User: One arginine stands out on this target, a phosphatase from Devosia. It sits in a loop, where a tryptophan of the binder packs against it and a binder glutamate forms a salt bridge with it. These are the sequences.
Target: MSELFAPLTDGTGHPNRWPAAMLVCSQTEARRNGVEWAPSHIISIYGPESRYLGLPDFDQSRQLHSRFEDVVDPTAPGAPSTVHVEEVLRFVEGLPKDARLMIHCLQGRTRAAAIALGILAKTLPADKAGQTVFRSVAQASPNPLVVALFDRVLKLDGKLIKAGRKFPATGLRAAVA
Starting binder: MIEEIIEFLEKVKGELEEELAKVRKLIAIPGHSYGEMKKLWDIEVYIEDMIFDAEEAIKELRKMQ

Predicted complex (target, then binder):
Amino acid sequence: MSELFAPLTDGTGHPNRWPAAMLVCSQTEARRNGVEWAPSHIISIYGPESRYLGLPDFDQSRQLHSRFEDVVDPTAPGAPSTVHVEEVLRFVEGLPKDARLMIHCLQGRTRAAAIALGILAKTLPADKAGQTVFRSVAQASPNPLVVALFDRVLKLDGKLIKAGRKFPATGLRAAVA
Amino acid sequence: MIEEIIEFLEKVKGELEEELAKVRKLIAIPGHSYGEMKKLWDIEVYIEDMIFDAEEAIKELRKMQ
């Protein structure tokens, strides 16, 4: 289970709210560790037809449920769109500066990683946001459609797309010498 | 009885842990496509969820004792 931080001074000084901690995890990790990690806010991502409802005992006013498929073709059924990205951005604009934000999807490597990358790109340069996710989320392979949608909505001129392309598609990483 | 159900669930959990290890070995093999890897990651999580559900069921059964 991997924890993300913005490695800036103290999480203050950004014009938008920056969570004090971010956790990107799988559905199972969220179920096992949600109480222990003590999230203040949760983003749960699952397919439109999934019967899983995130963490139903958690305060629902502090949980965002987002439904889209893990696909790369924007015309595919259940594909993410700018509506999903805008929903996430509105949710995180309301976060207090000391928020502990948990983000999960099913396996915690594709959709949740892309969401975390997009959120970090609000306050970090795209390459630093990419480095943060790469170091913190083992086997991350951010969904490239979600990354492209964040790039568009945040007006990053392809910089977030470029950062996302640095991740291995299979999440497998070469050993660093 | 309750204890027999617990013993069965402990056995199921153990078998699921063995299968999870096999799935993780498959994931570690290089050369999968993105789509193949995503399916393997989904399967890994479904097995992990079954193990967790077994653990939660055992916990609830023990509270009844």
How does the rest of the binder hold on?

Reply: Every structure and every effect on binding discussed here is a computer prediction, not a measurement, so whether any design really binds is unknown. The arginine is the target's R109, and its partners are the binder's W41 and E44. Helix 2 of the binder carries the whole modelled interface. Its first half, from Y34 to Y46, faces target loops that include D70, L106, Q107 and T170. Its second half, from E48 to E55, faces a target helix with Q27, T28, R31 and R32.

User: Take V45A and D49E, both on helix 2. V45 packs on the target's L106 and Q107. D49 hydrogen-bonds to Q27 and T28 and forms a salt bridge with R31. Weaker or stronger: the mutant with both?

Reply: Stronger, by prediction, so both substitutions enter the baseline. A45 still touches L106 and Q107. E49 keeps the contacts of D49, and adds packing on Q27 and T28 and a hydrogen bond to the backbone of T28. The longer acid probably reaches more of the target, though the two changes can't be credited separately.

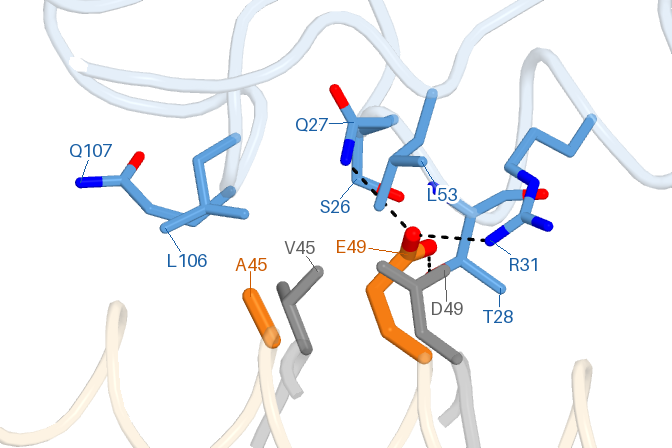
V45A and D49E near target residues Q27, T28, R31, L106 and Q107, with old side chains gray, new ones orange and the target's residues blue. Dashes in these pictures mark polar contacts in a single prediction; only those that persist from model to model count as bonds in the text.

User: Next, D42W with E49N, again on helix 2. D42 packs on L106 and hydrogen-bonds to Q107, and E49 has the contacts just described. Kindly let me know what you would expect this pair to do to the strength of binding, if anything.

Reply: Weaken it greatly, according to the prediction, so the baseline stays. The model no longer settles on a reliable way for the binder to dock, which leaves no new contacts to read. One likely factor is that asparagine has no charge to offer R31.

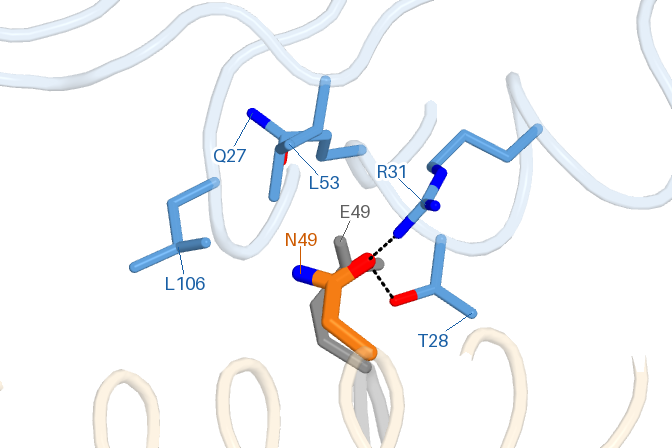
E49N near target residues Q27, T28 and R31.

User: Now four on helix 2: K38Q, W41L, E48Q and E49N. K38 packs on D70, E48 on T28, and W41 on Q107, R109, T110, S141 and G171. E49 still bonds with Q27, T28 and R31. With these, is binding to the target tightened or loosened?

Reply: Loosened, and by a lot, in the prediction; the baseline is unchanged. The binder shifts on the target. Q38 hydrogen-bonds to Q107 and T170, and Q48 still packs on T28. L41 keeps Q107 and gains T170, but loses R109 and the rest. N49 hydrogen-bonds to Q27, T28 and R31 without a salt bridge. The missing charge at 49 may contribute, but four changes came together.

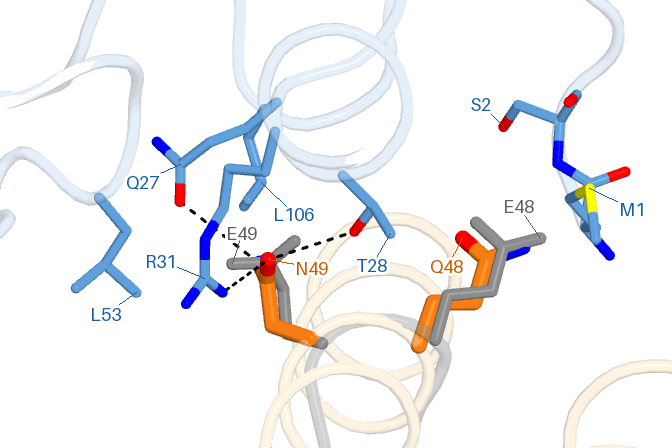
E49N and E48Q near target residues Q27, T28 and R31.

User: G31Y lies in the loop before helix 2, and D53W on the helix. G31 has no steady contact, while D53 forms a salt bridge with R31. Weaker or stronger: the binder with both?

Reply: Weaker, the prediction says, and neither is kept. Y31 only grazes L172. W53 packs on R31, but an uncharged ring can't replace the salt bridge, which is a plausible reason for the loss. Y34 gains contact with N143, while M37 loses T170, E48 loses T28 and E49 loses its packing on Q27.

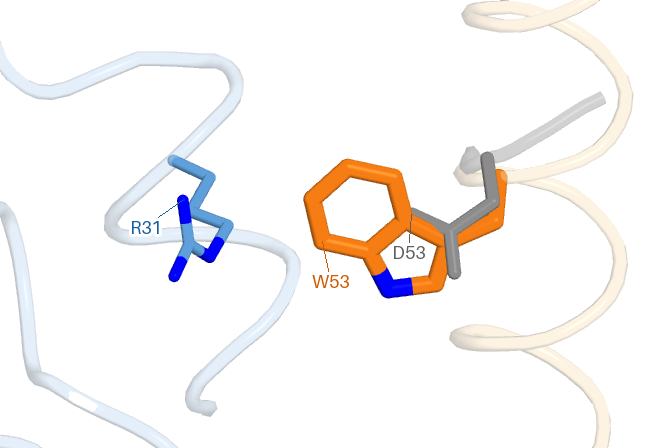
D53W beside target residue R31.

User: Consider M37Q, K38S, F52L and E56L, all on helix 2. M37 packs on T170, K38 on D70, and F52 on R31 and R32. E56 has no steady contact. Kindly let me know what you would expect them to do to the strength of binding.

Reply: Strengthen it, by prediction, and all four join the baseline. Q37 still packs on T170. S38 hydrogen-bonds to D70 and Q107, and its own backbone also bonds to Q107. L52 packs on R31 and R32 and adds T28, while L56 just reaches R31. Y34 gains D70 and N143, though A45 loses Q107. A small polar residue at 38 seems to suit its polar neighbors, but no single change can be credited.

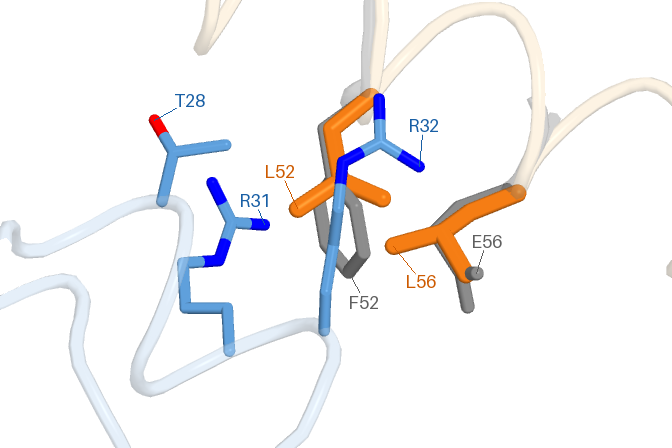
F52L and E56L near target residues T28, R31 and R32.

User: Then P30G in the loop, with A45I, E49P and L56V on helix 2. P30 touches nothing steadily, A45 packs on L106, E49 holds Q27, T28 and R31, and L56 grazes R31. Is binding tightened or loosened?

Reply: Loosened severely, as predicted, so the baseline stands. No dependable docked arrangement emerges. Proline fits poorly inside a helix and has no charge for R31, so E49P is a likely contributor, though not an isolated one.

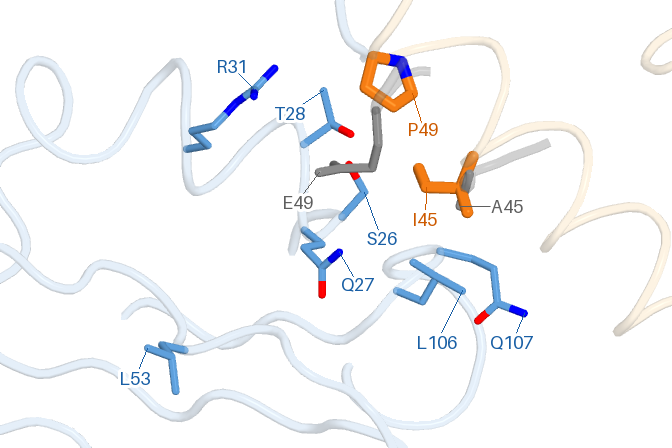
E49P and A45I near target residues Q27, T28, R31, L106 and Q107.

User: What about P30Q in the loop, plus Y46F, E48Q and L52A on the helix? P30 again has no steady contact. Y46 packs on L106, E48 on T28, and L52 on T28, R31 and R32. Weaker or stronger?

Reply: Far weaker, in the prediction, and the baseline remains. Q30 touches nothing steadily, and F46 loses L106. Q48 and A52 keep only slight contacts, Q48 with T28 and A52 with T28 and R32. S38 loses its hydrogen bonds to Q107, while A45 regains packing there. Alanine is probably too small to cover the arginines as leucine does.

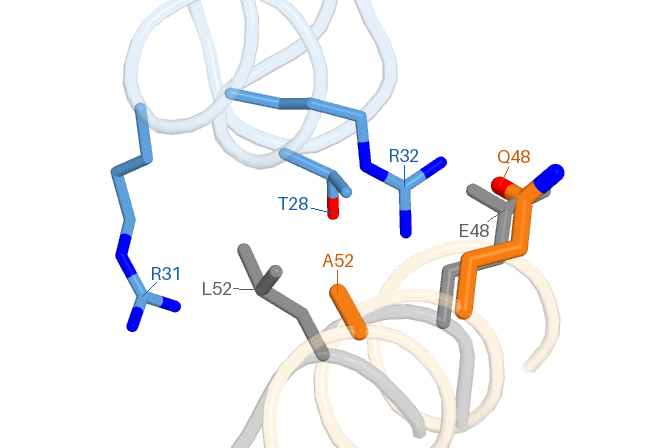
L52A and E48Q near target residues T28, R31 and R32.

User: S33V is in the loop and S38G on helix 2. S33 has no steady contact; S38 hydrogen-bonds to D70 and Q107. Kindly let me know what you would expect this mutant to do to the strength of binding.

Reply: Weaken it, by prediction; neither substitution is kept. V33 still touches nothing steadily, and G38 merely brushes Q107. Y34 loses D70 and D42 loses its hydrogen bond to Q107, though A45 gains packing there. Glycine has no side chain to hydrogen-bond with, which likely matters.

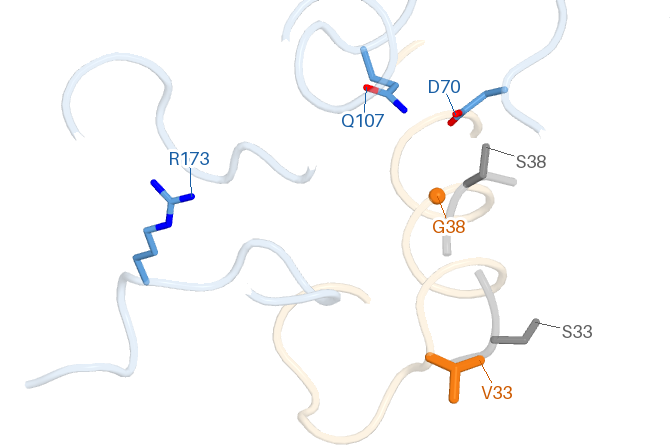
S38G and S33V near target residues D70 and Q107.

User: E49D and L52F would restore two starting residues on helix 2. E49 bonds with Q27, T28 and R31, and L52 packs on T28, R31 and R32. With both, is binding tightened or loosened?

Reply: Loosened, it is predicted, so E49 and L52 stay in the baseline. D49 keeps the salt bridge with R31 and hydrogen bonds to T28, but loses Q27. F52 still packs on the same three residues. S38 loses Q107 and W41 loses T170, while A45 gains Q107. The shorter acid probably reaches less of the target.

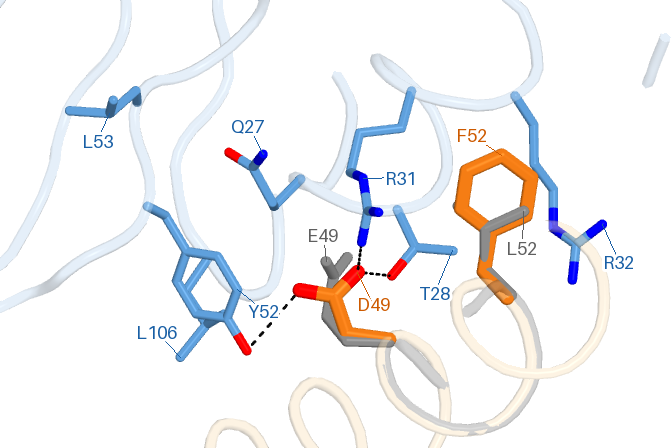
E49D and L52F near target residues Q27, T28, R31 and R32.

User: On the same helix, S38N and A45V. S38 hydrogen-bonds to D70 and Q107, and A45 packs on L106. Weaker or stronger: the mutant with this pair?

Reply: Much weaker, by prediction, and the baseline holds. N38 keeps only the hydrogen bond to D70. V45 packs on both L106 and Q107. Y34 loses D70, and L52 loses T28. Asparagine may be too large here, but these contacts don't fully explain so big a drop.

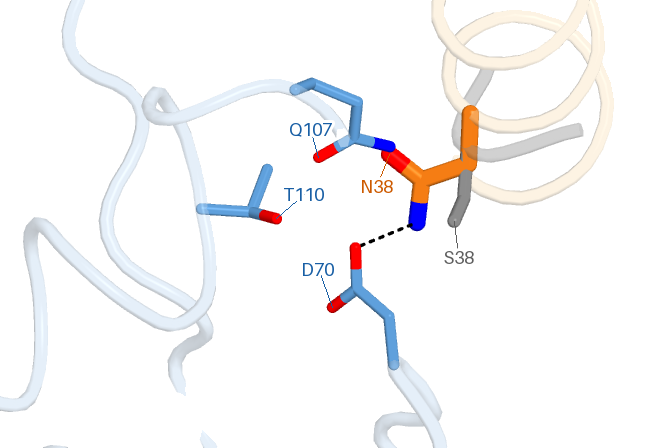
S38N near target residues D70 and Q107.

User: W41N comes with E49D, both on helix 2. W41 packs on Q107, R109, T110, S141 and T170, and E49 on Q27 and T28, with its salt bridge to R31. Kindly let me know what you would expect them to do to binding strength.

Reply: Weaken it, the prediction suggests, leaving the baseline as it was. N41 keeps Q107 and hydrogen-bonds to R173. D49 keeps its hydrogen bonds and salt bridge but not the packing. Y34 gains V71, Q37 gains G171, and E44 gains a salt bridge with R173. Those gains apparently don't compensate, perhaps because asparagine is too short to span what tryptophan covers.

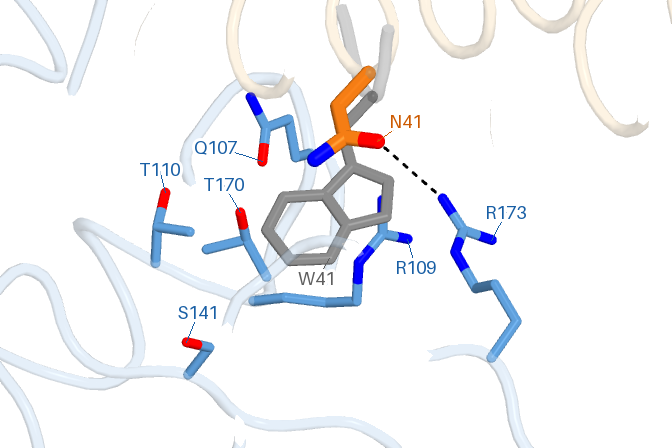
W41N near target residues Q107, R109, T110, S141, T170 and R173.

User: Away from helix 2, I27S is on helix 1 and H32D in the loop. Neither old residue has a steady contact with the target. Is binding tightened or loosened?

Reply: Seemingly neither: the predicted binding is about the same, and the baseline is not changed. S27 and D32 have no steady contacts either, which fits.

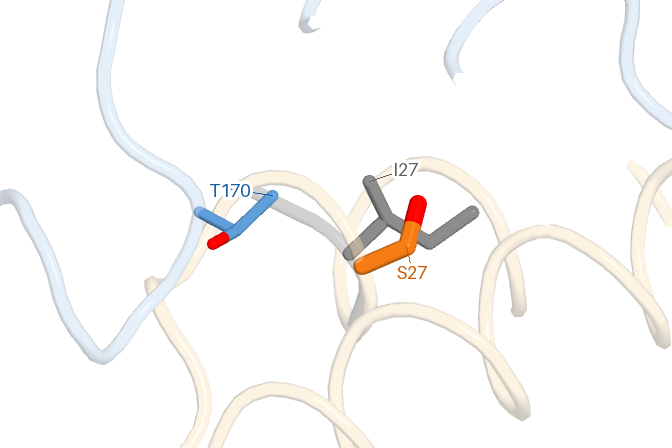
I27S, with target residue T170.

User: Back on helix 2, Q37A, L52M, D53E and E55V. Q37 packs on T170, and L52 on T28, R31 and R32. D53 forms a salt bridge with R31, and E55 one with R32. Weaker or stronger?

Reply: Weaker, by prediction; none is kept. A37 loses T170 and only skims L172. M52 loses R31, E53 keeps its salt bridge, and V55 loses contact with R32. S38's side chain loses Q107, and E48 loses T28. Valine has no charge for R32, a probable part of the cost.

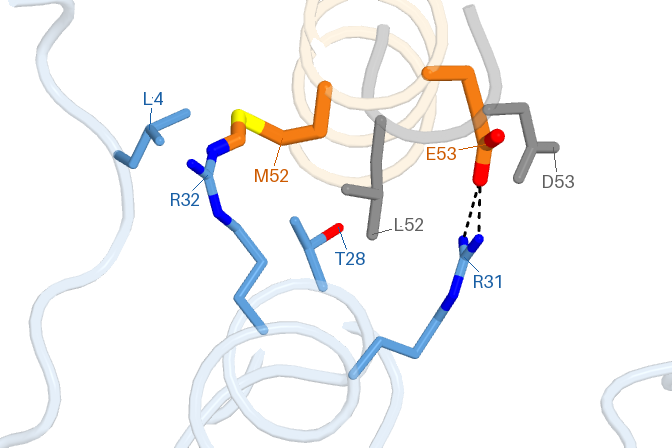
L52M and D53E near target residues T28, R31 and R32.

User: E49L and L52N sit one helical turn apart. E49 bonds with Q27, T28 and R31, and L52 packs on T28, R31 and R32. Kindly let me know what you would expect the pair to do to the strength of binding.

Reply: Weaken it, as modelled, so the baseline stays put. L49 still packs on Q27 and T28 but forms no hydrogen bond or salt bridge. N52 packs on T28 and R32 and hydrogen-bonds to R32, yet loses R31. E48 also loses T28. An uncharged residue at 49 probably leaves R31 poorly matched.

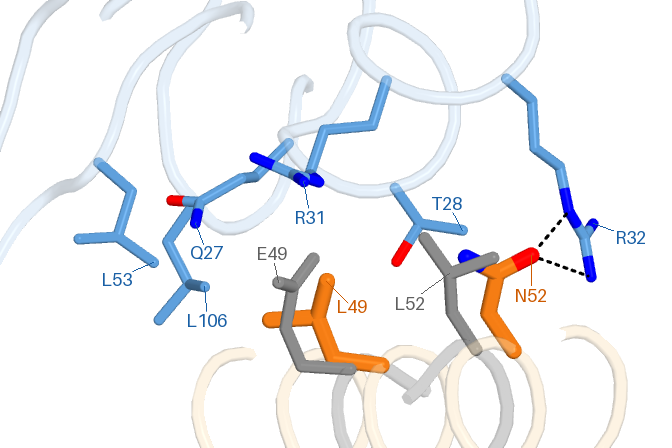
E49L and L52N near target residues Q27, T28, R31 and R32.

User: W41R and I43T are also on helix 2. W41 packs on Q107, R109, T110, S141 and T170, while I43 has no steady contact. With both, is binding tightened or loosened?

Reply: Tightened, the prediction says, and both enter the baseline. R41 packs on Q107 and R109, and hydrogen-bonds to Q139 and the backbone of T170. T43 touches nothing steadily. There are costs: R41 puts like charge close to R109, and E44 loses its salt bridge there. The long polar side chain's new hydrogen bonds may outweigh them.

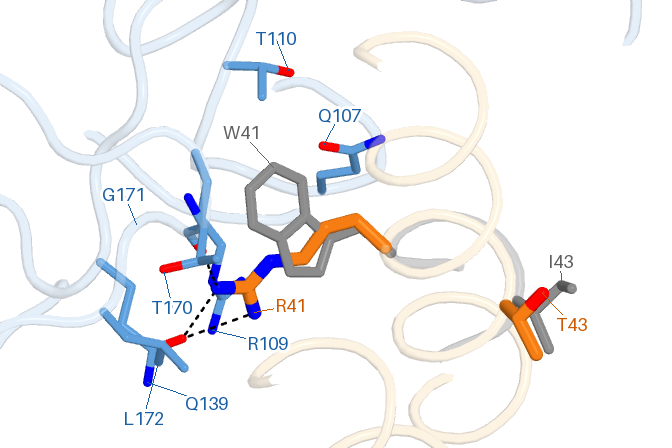
W41R and I43T near target residues Q107, R109, Q139 and T170.

User: From there, R41E, A45G, L52Q and D53W. R41 has the contacts just given, A45 packs on L106, L52 on T28, R31 and R32, and D53 forms a salt bridge with R31. Weaker or stronger?

Reply: Far weaker, by prediction, and the baseline is kept. The model finds no trustworthy placement, so there are no contacts to compare. Losing the negative charge of D53 opposite R31 may contribute, but the four can't be separated.

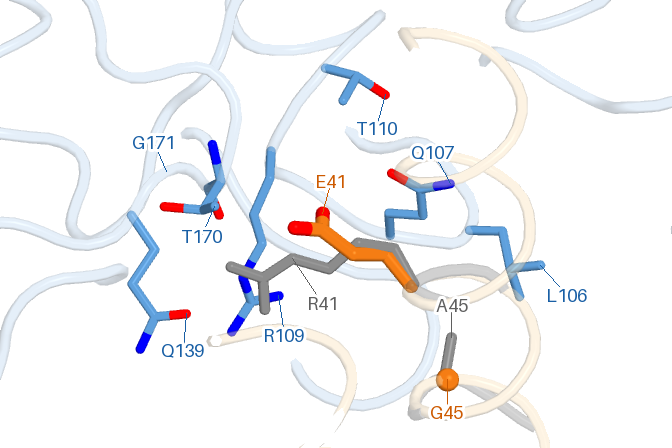
R41E and A45G laid onto the earlier design's pose, near target residues L106, Q107, R109, Q139 and T170.

User: Which design is best overall, then?

Reply: The baseline that gained W41R and I43T. It also carries V45A, D49E, M37Q, K38S, F52L and E56L, and its predicted binding is far stronger than the starting design's.
Best design: MIEEIIEFLEKVKGELEEELAKVRKLIAIPGHSYGEQSKLRDTEAYIEEMILDAELAIKELRKMQ

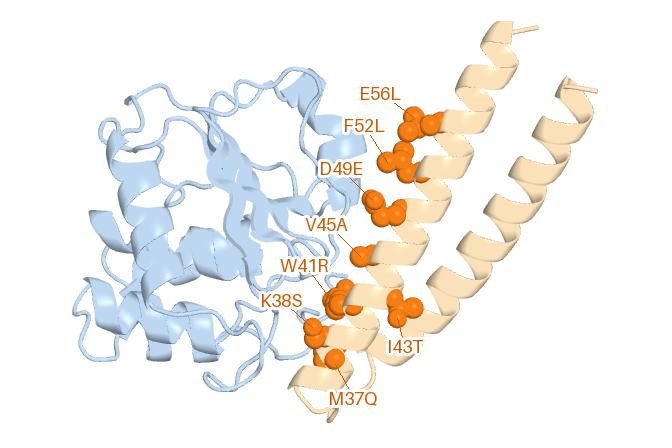
The whole final complex, with the target pale blue, the binder pale orange and the side chains that differ from the start as orange spheres.

User: So what does this target want from a binder?

Reply: The predictions favor a helix with two different halves. Facing R31 and R32, it wants acids: glutamate at 49, aspartate at 53 and glutamate at 55. Aspartate, asparagine, leucine and proline at 49 all occur in weaker mutants, as does tryptophan at 53. Between them, leucine at 52 packs on both arginines; alanine, phenylalanine, methionine, asparagine and glutamine there all come with losses.

Facing the loops, position 38 favors a small side chain that can hydrogen-bond, so serine rather than glycine or asparagine. Position 41 favors a long side chain that reaches Q107 and R109: arginine looks best, tryptophan serves, and leucine, asparagine and glutamate appear only in weaker mutants. Alanine at 45 and tyrosine at 46 suit L106, and glutamine at 37 suits T170. Y34 also contributes, meeting D70 and N143, but is never varied.

What to avoid is losing negative charge opposite the arginines, placing proline within the helix, or trimming the side chains that cover the target. Since nearly all these substitutions were tested in company, each preference is a lead, not a rule.